Designing a minibinder against a lasso peptide biosynthesis B2 protein

The target is the lasso peptide biosynthesis B2 protein from Sphingomonadales.

Target sequence: MHVSRITILQYILMVPLTEIGIRVWGLKMTWRMLNAIALPASRQLEAAETEVKSHLSGLKRARRIMPIKGKCLARSLVFWWQLERRGLHATLNIGVRKKKMFRAHAWLEYEGLVLNADQQVREKYKSIAEFHQPKDMT

Starting binder sequence: SEESKEKLLKVLEEFGDMDAFAEALNKVAKLEEEGNVEKLTPKQKKLKDAYDDFVRNNPGFEQ

In silico complex, binder last:
Amino acid sequence: MHVSRITILQYILMVPLTEIGIRVWGLKMTWRMLNAIALPASRQLEAAETEVKSHLSGLKRARRIMPIKGKCLARSLVFWWQLERRGLHATLNIGVRKKKMFRAHAWLEYEGLVLNADQQVREKYKSIAEFHQPKDMT
Amino acid sequence: SEESKEKLLKVLEEFGDMDAFAEALNKVAKLEEEGNVEKLTPKQKKLKDAYDDFVRNNPGFEQ
Repeated sequence: MHVSRITILQYILMVPLTEIGIRVWGLKMTWRMLNAIALPASRQLEAAETEVKSHLSGLKRARRIMPIKGKCLARSLVFWWQLERRGLHATLNIGVRKKKMFRAHAWLEYEGLVLNADQQVREKYKSIAEFHQPKDMT
Repeated sequence: SEESKEKLLKVLEEFGDMDAFAEALNKVAKLEEEGNVEKLTPKQKKLKDAYDDFVRNNPGFEQ
């Protein structure tokens, strides 16, 4: 539970801006812009999984007080961006499924761990896109 | 196939929202079930074409 107040404020402000960006420029361009300003940290965190989970928990609580909550995609993209700025390289996935009705979902994965969805999301949804930094870039 | 996934993603980007995208697919499916394919808007037709291509190239998706 060590997510700073500055990080929470950044999330609250960046989600609406990111939603505007997705609408104006599309998802791929918005991701490229965020990636360009996601300056990677020079350090690796030894307890990275714990930090990622603590970050997620803080953001879930922040949603209760957000004046503009945003949609799943924008929230996931901002979360991905915040992790990238900390040197935590997650993958943003977009998937679709059909049983009785169509559903679409966006989620993050960090080193095999599904962060903001049911762990079985990969079995339930067919992935149509993945956004991540290639490992060879670092 | 990756081309069919990219087509579908591009249409999803036009909706900008996962829920809006899914709702549009459900509405297209309902109109098709009712025999009202001629009532599809140009955006709905683009969505239907991309989805049909995706299903064609990803067998087992609708199972």

Every structure and effect described here comes from computational prediction, not from measurement.

What does F61->H do to the starting binder? It leaves predicted binding about the same, so the starting design remains the current lead. In a binder loop, F61 lies against the target's V96, R97, K98 and K126, whereas the more polar histidine only grazes the target's R122, E123 and K126. The contacts do not explain why this loss costs so little.

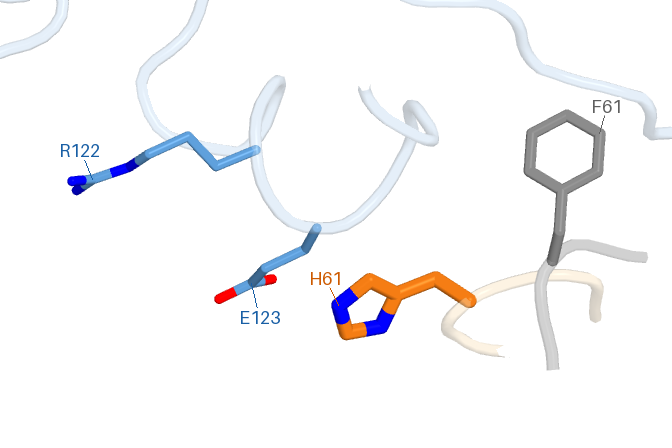
F61->H near target R122 and E123, with the old binder laid onto the new pose, the old side chain gray, the new one orange and target residues blue. Throughout, dashed lines are the polar contacts of just the one model drawn; the text goes by what most predictions agree on, which may be fewer bonds.

How does A22->L, in the binder's second helix, fare? This candidate is a far poorer predicted binder. Alanine rests on target R103, and leucine reaches target F102 and A104 as well, but binder F54 loses target V96 and binder F61 loses target K98. Leucine's particular shape may fit badly here and shift the binder.

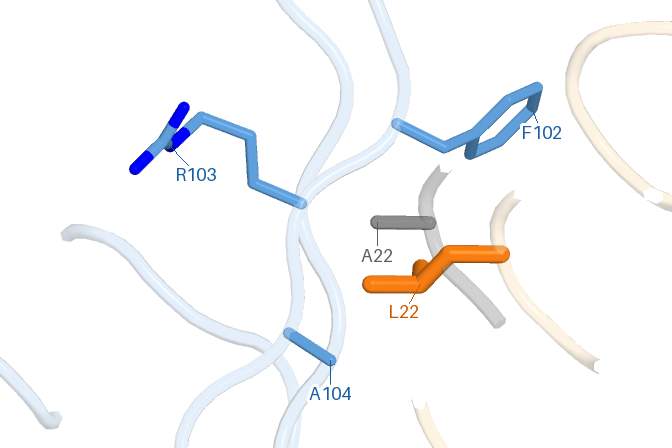
A22->L beside target F102, R103 and A104.

What happens with L9->V/L12->P/Y51->F? The calculation disfavors it. Valine adds target F131 to leucine's contact with A129, and phenylalanine adds target V96 to tyrosine's contact with F102. Proline, like the leucine it replaces, only brushes target I94 and I128. It could distort the binder's first helix, although no single swap can be blamed.

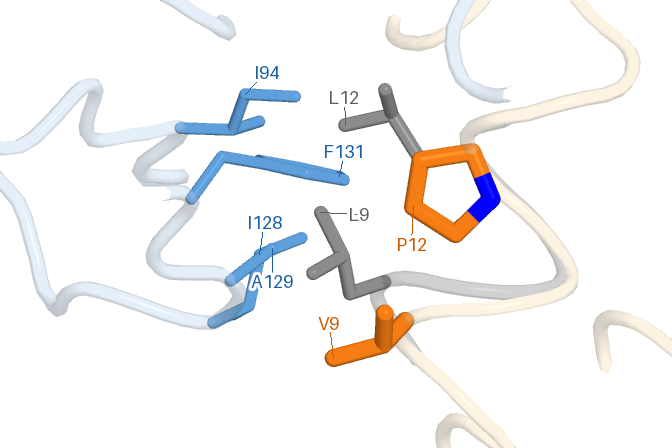
L9->V and L12->P near target I94, I128, A129 and F131, with the old binder superimposed on the new pose.

Where does L9->A/D17->H/Y51->L stand against the current lead? It comes out behind in the prediction. Binder positions 17 and 51 keep their respective target partners, K71 and F102, but alanine scarcely reaches target A129, where leucine sat. Binder E6 also loses its salt bridge to target K28. Either loss could contribute.

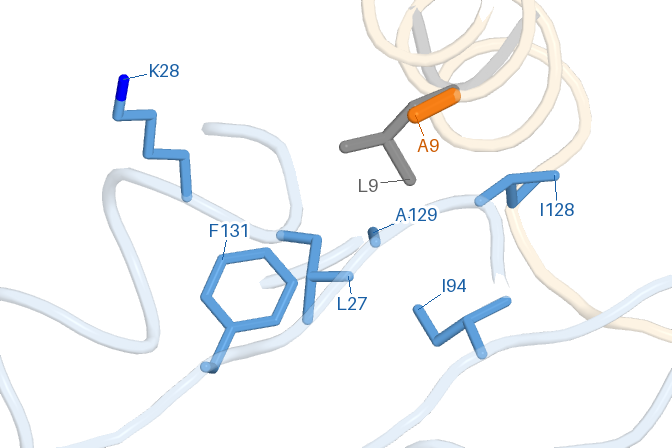
L9->A among target residues including I128, A129 and F131.

What is the effect of L9->V/F21->R/F61->Y? These swaps are expected to hurt greatly. The binder cannot be placed reliably, so its new contacts are unknown. In the current lead, binder F21 sits just at the edge of target V96 and A104. A charged arginine may be unwelcome beside that nonpolar surface, but its effect is not isolated.

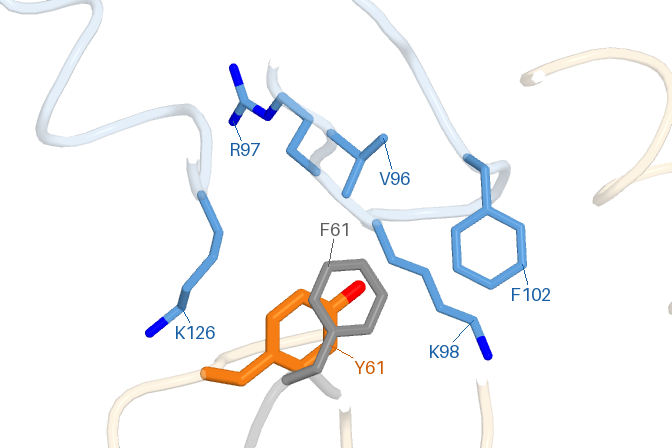
F61->Y with target V96, R97, K98, F102 and K126.

How does E6->I/G16->E/F21->M compare? It falls far behind in the prediction. Isoleucine gives up the salt bridge to target K28, and binder E13 loses its hold on target L27 and the K28 backbone. Binder positions 16 and 21 make only slight contact before and after. Replacing glycine may strain the loop, and a new salt bridge from binder D17 to target K71 does not rescue the candidate.

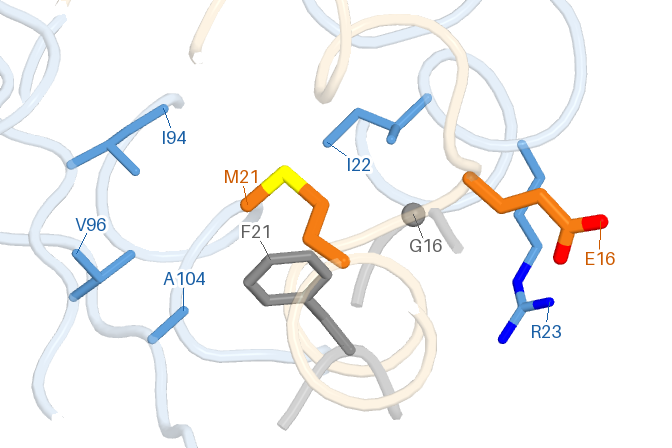
G16->E and F21->M near target I22, R23, I94, V96 and A104.

What does L9->N do by itself? It gives a poorer predicted binder. Leucine in the first helix rests on target A129, while asparagine merely skims target I128, A129 and F131, and binder K5 comes away from target I128. A polar amide probably suits this nonpolar patch less well.

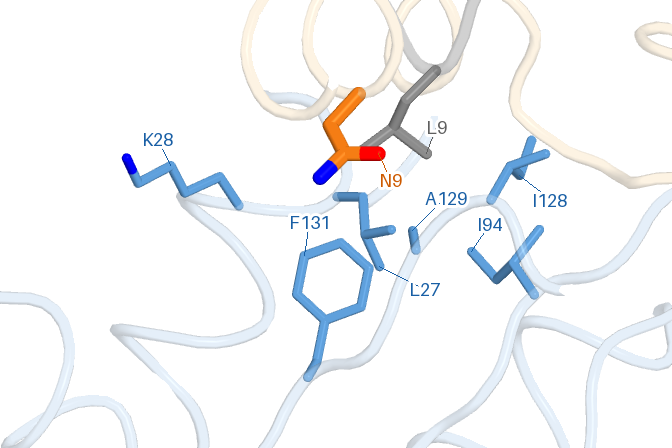
L9->N with nearby target residues, including I128, A129 and F131.

How does the calculation treat L9->T/L25->A/F61->Y? The candidate is disfavored. Threonine keeps target A129 and hydrogen-bonds to the I128 backbone, while tyrosine bonds to the backbone of target R97 and K98. Alanine still meets target F102, though it offers less surface than leucine, and binder E13 loses its bond to the target's K28 backbone. Added hydrogen bonds evidently do not guarantee a gain.

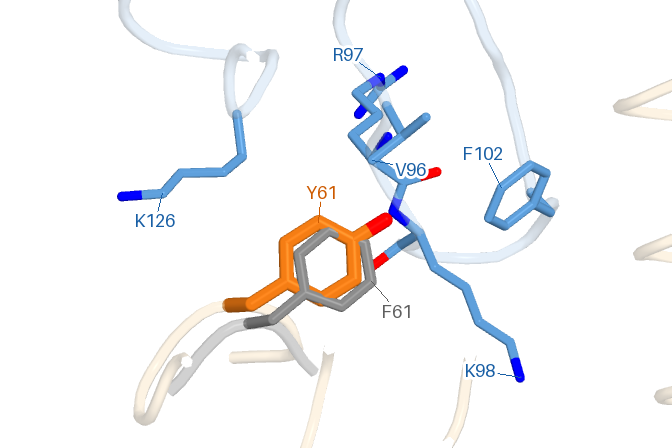
F61->Y beside target V96, R97, K98, F102 and K126.

What comes of A22->V/L25->Q/A29->F, all in the second helix? The result is a better predicted binder and becomes the current lead. Valine extends alanine's contact with target R103 to F102 and A104, and glutamine stays on target F102 as leucine did. Where binder A29 hardly reached that ring, phenylalanine lies against both it and target K98. Fuller enclosure of target F102 is a plausible reason, with the credit belonging to the set.

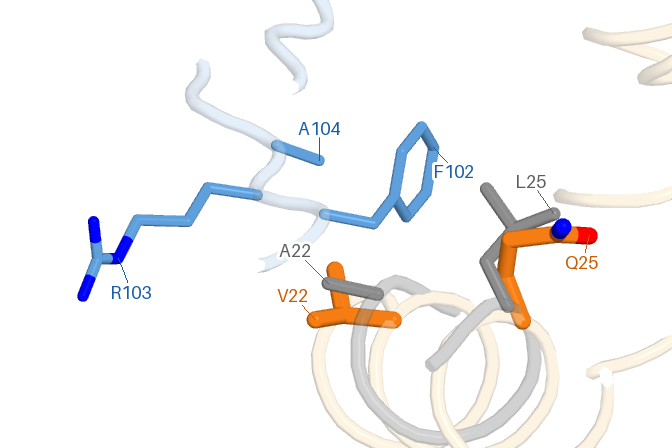
A22->V and L25->Q beside target F102, R103 and A104.

What does reversing a loop charge with D17->R do? It comes out ahead in the prediction and is carried forward. In the preceding lead, aspartate forms a salt bridge with target R23 but also sits near the negative target E19. Arginine instead lies along target I22 and R23, and binder E13 gains a salt bridge to target K28. Relief of repulsion from target E19 may be what helps.

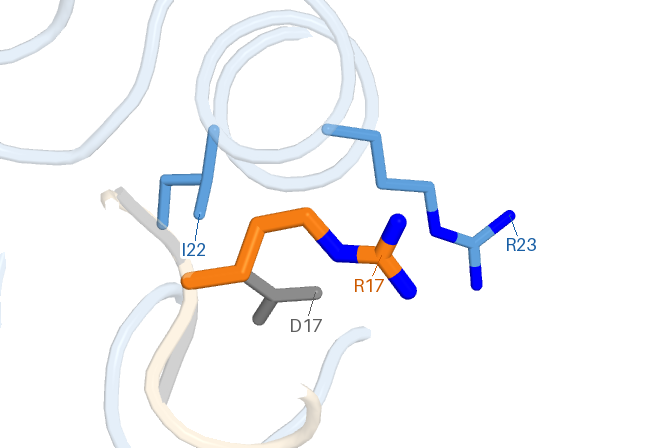
D17->R near target I22 and R23, with the old binder overlaid on the new pose.

How does F21->V fare? It is expected to hurt, and is not kept. The binder's phenylalanine now rests against target F102, which the shorter valine scarcely reaches. The backbone hydrogen bond between binder G16 and target L27 also disappears. This position seems to need the ring's reach.

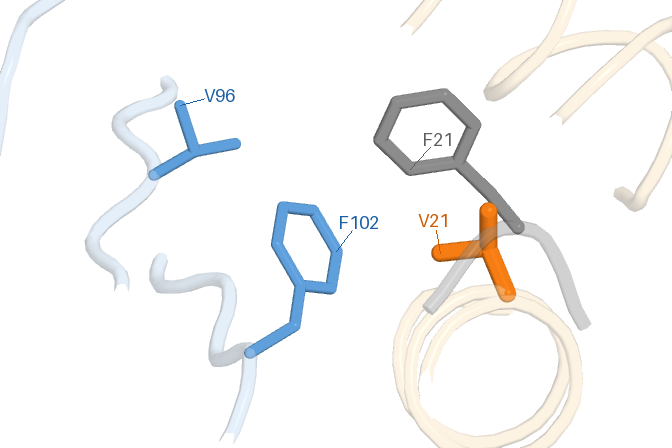
F21->V near target V96 and F102.

What follows from V22->I? The prediction is essentially level, and valine stays. Isoleucine retains target R103 and A104 but drops F102. Both side chains branch close to the backbone, unlike the leucine tried in the starting design, which suggests that shape counts for more than size here.

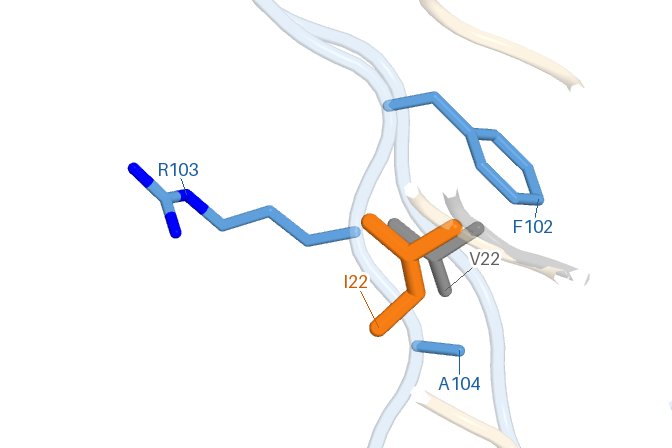
V22->I beside target F102, R103 and A104.

Where does L12->W/N26->M/Y51->G land? The calculation strongly disfavors it and finds no dependable placement. In the current lead, binder N26 hydrogen-bonds to the backbone of target F102, which methionine's side chain cannot do, and binder Y51 leans on the same residue. Glycine removes that ring and may weaken the third helix, while tryptophan may crowd a position that only skirted the target. Any of these could be responsible.

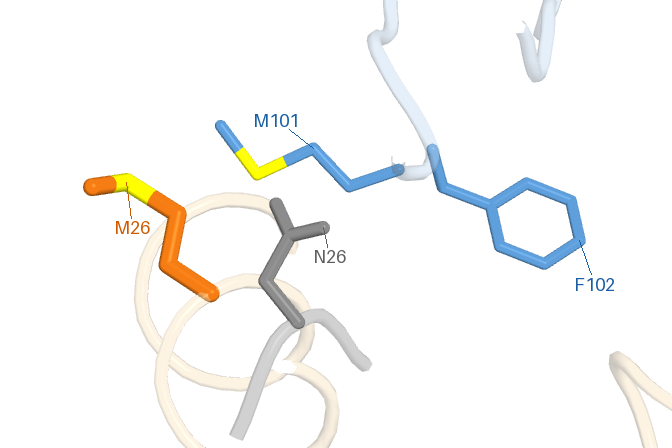
N26->M with target M101 and F102.

What about F61->M? Predicted binding hardly moves, so the current lead stands. Methionine keeps phenylalanine's contacts with target V96, R97 and K126, though not K98. An aromatic ring appears to be optional in this loop.

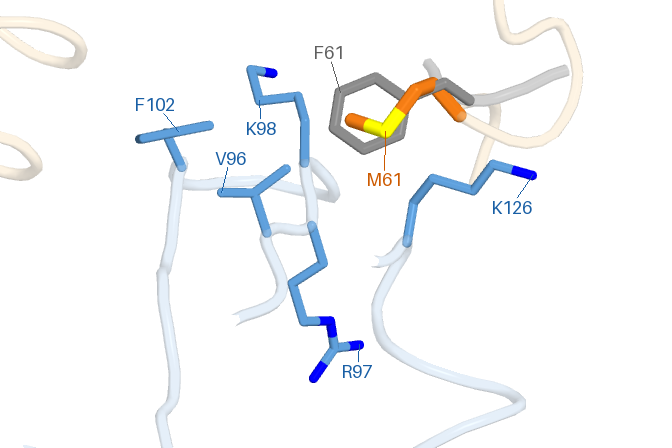
F61->M near target V96, R97, K98, F102 and K126.

How does R17->G compare? It comes out about even in the prediction, and arginine is retained. Glycine gives up the packing against target I22 and R23, leaving only a faint contact with I22. This suggests that the earlier gain owes more to removing aspartate than to adding arginine.

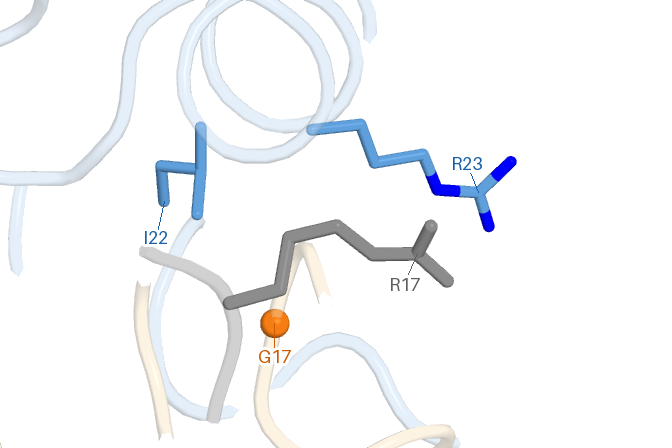
R17->G near target I22 and R23.

What is the effect of E62->M, near the binder's C-terminus? The calculation favors it, and it joins the current lead. Both glutamate and methionine lie against target K98, so the contacts offer no clear explanation. Methionine may simply be a better match for the hydrocarbon stem of that lysine.

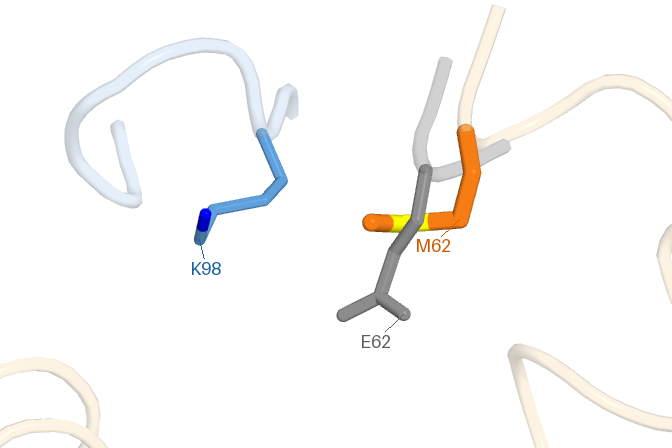
E62->M beside target K98.

What does M18->L do in the second helix? It is expected neither to help nor to hurt, and methionine stays. Leucine meets the same target residues, L73, A104 and H105, so this site seems to accept either nonpolar side chain.

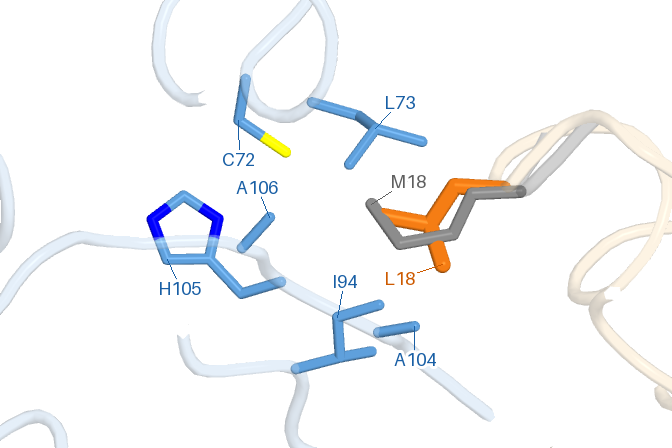
M18->L among target residues including L73, A104 and H105.

How does L9->A/E13->D/M18->L fare? It roughly ties with the current lead in the prediction and is not adopted. Aspartate preserves glutamate's salt bridge to target K28, and binder L18 again matches methionine's contacts. Alanine loses the packing against target A129 and F131, perhaps offset as binder L12 settles on target I94 and binder F21 on target I128.

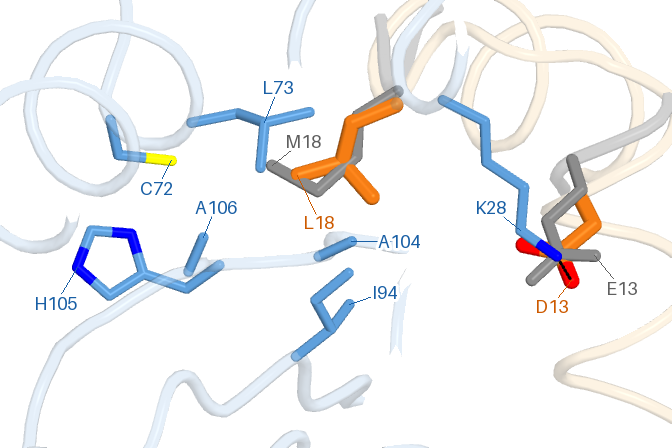
M18->L and E13->D with target residues including K28, L73, A104 and H105.

The best design overall carries D17->R/A22->V/L25->Q/A29->F/E62->M. It is a far better predicted binder than the start, and its interface is modelled with confidence.

Final binder sequence: SEESKEKLLKVLEEFGRMDAFVEAQNKVFKLEEEGNVEKLTPKQKKLKDAYDDFVRNNPGFMQ

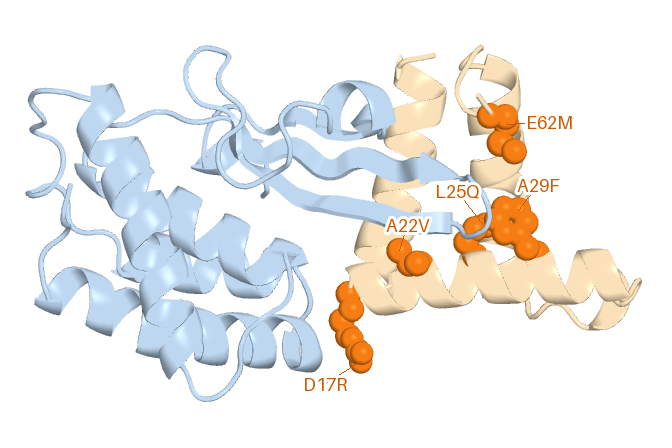
The whole final complex, with the target pale blue, the binder pale orange and side chains that differ from the start as orange spheres.

The predictions favor a binder that surrounds target F102. Binder F21, V22, Q25, N26, F29 and Y51 do this together, combining aromatic rings, a compact branched side chain and an asparagine that bonds to the target backbone. Isoleucine also serves at binder position 22. They further favor methionine or leucine at binder position 18, against target L73, A104 and H105, and methionine over glutamate at 62, against target K98. Binder F54 covers target V96, K126 and I128, though it is never varied. Either acid at binder position 13 can pair with target K28, arginine or glycine suits 17, and 61 tolerates phenylalanine, histidine or methionine.

The single swaps argue against asparagine at binder position 9, aspartate at 17, valine at 21 and leucine at 22. With less certainty, because the swaps come in groups, the predictions also discourage putting proline or glycine into the helices, placing a charge at binder position 16 or 21, and giving up the hydrogen bond made by binder N26.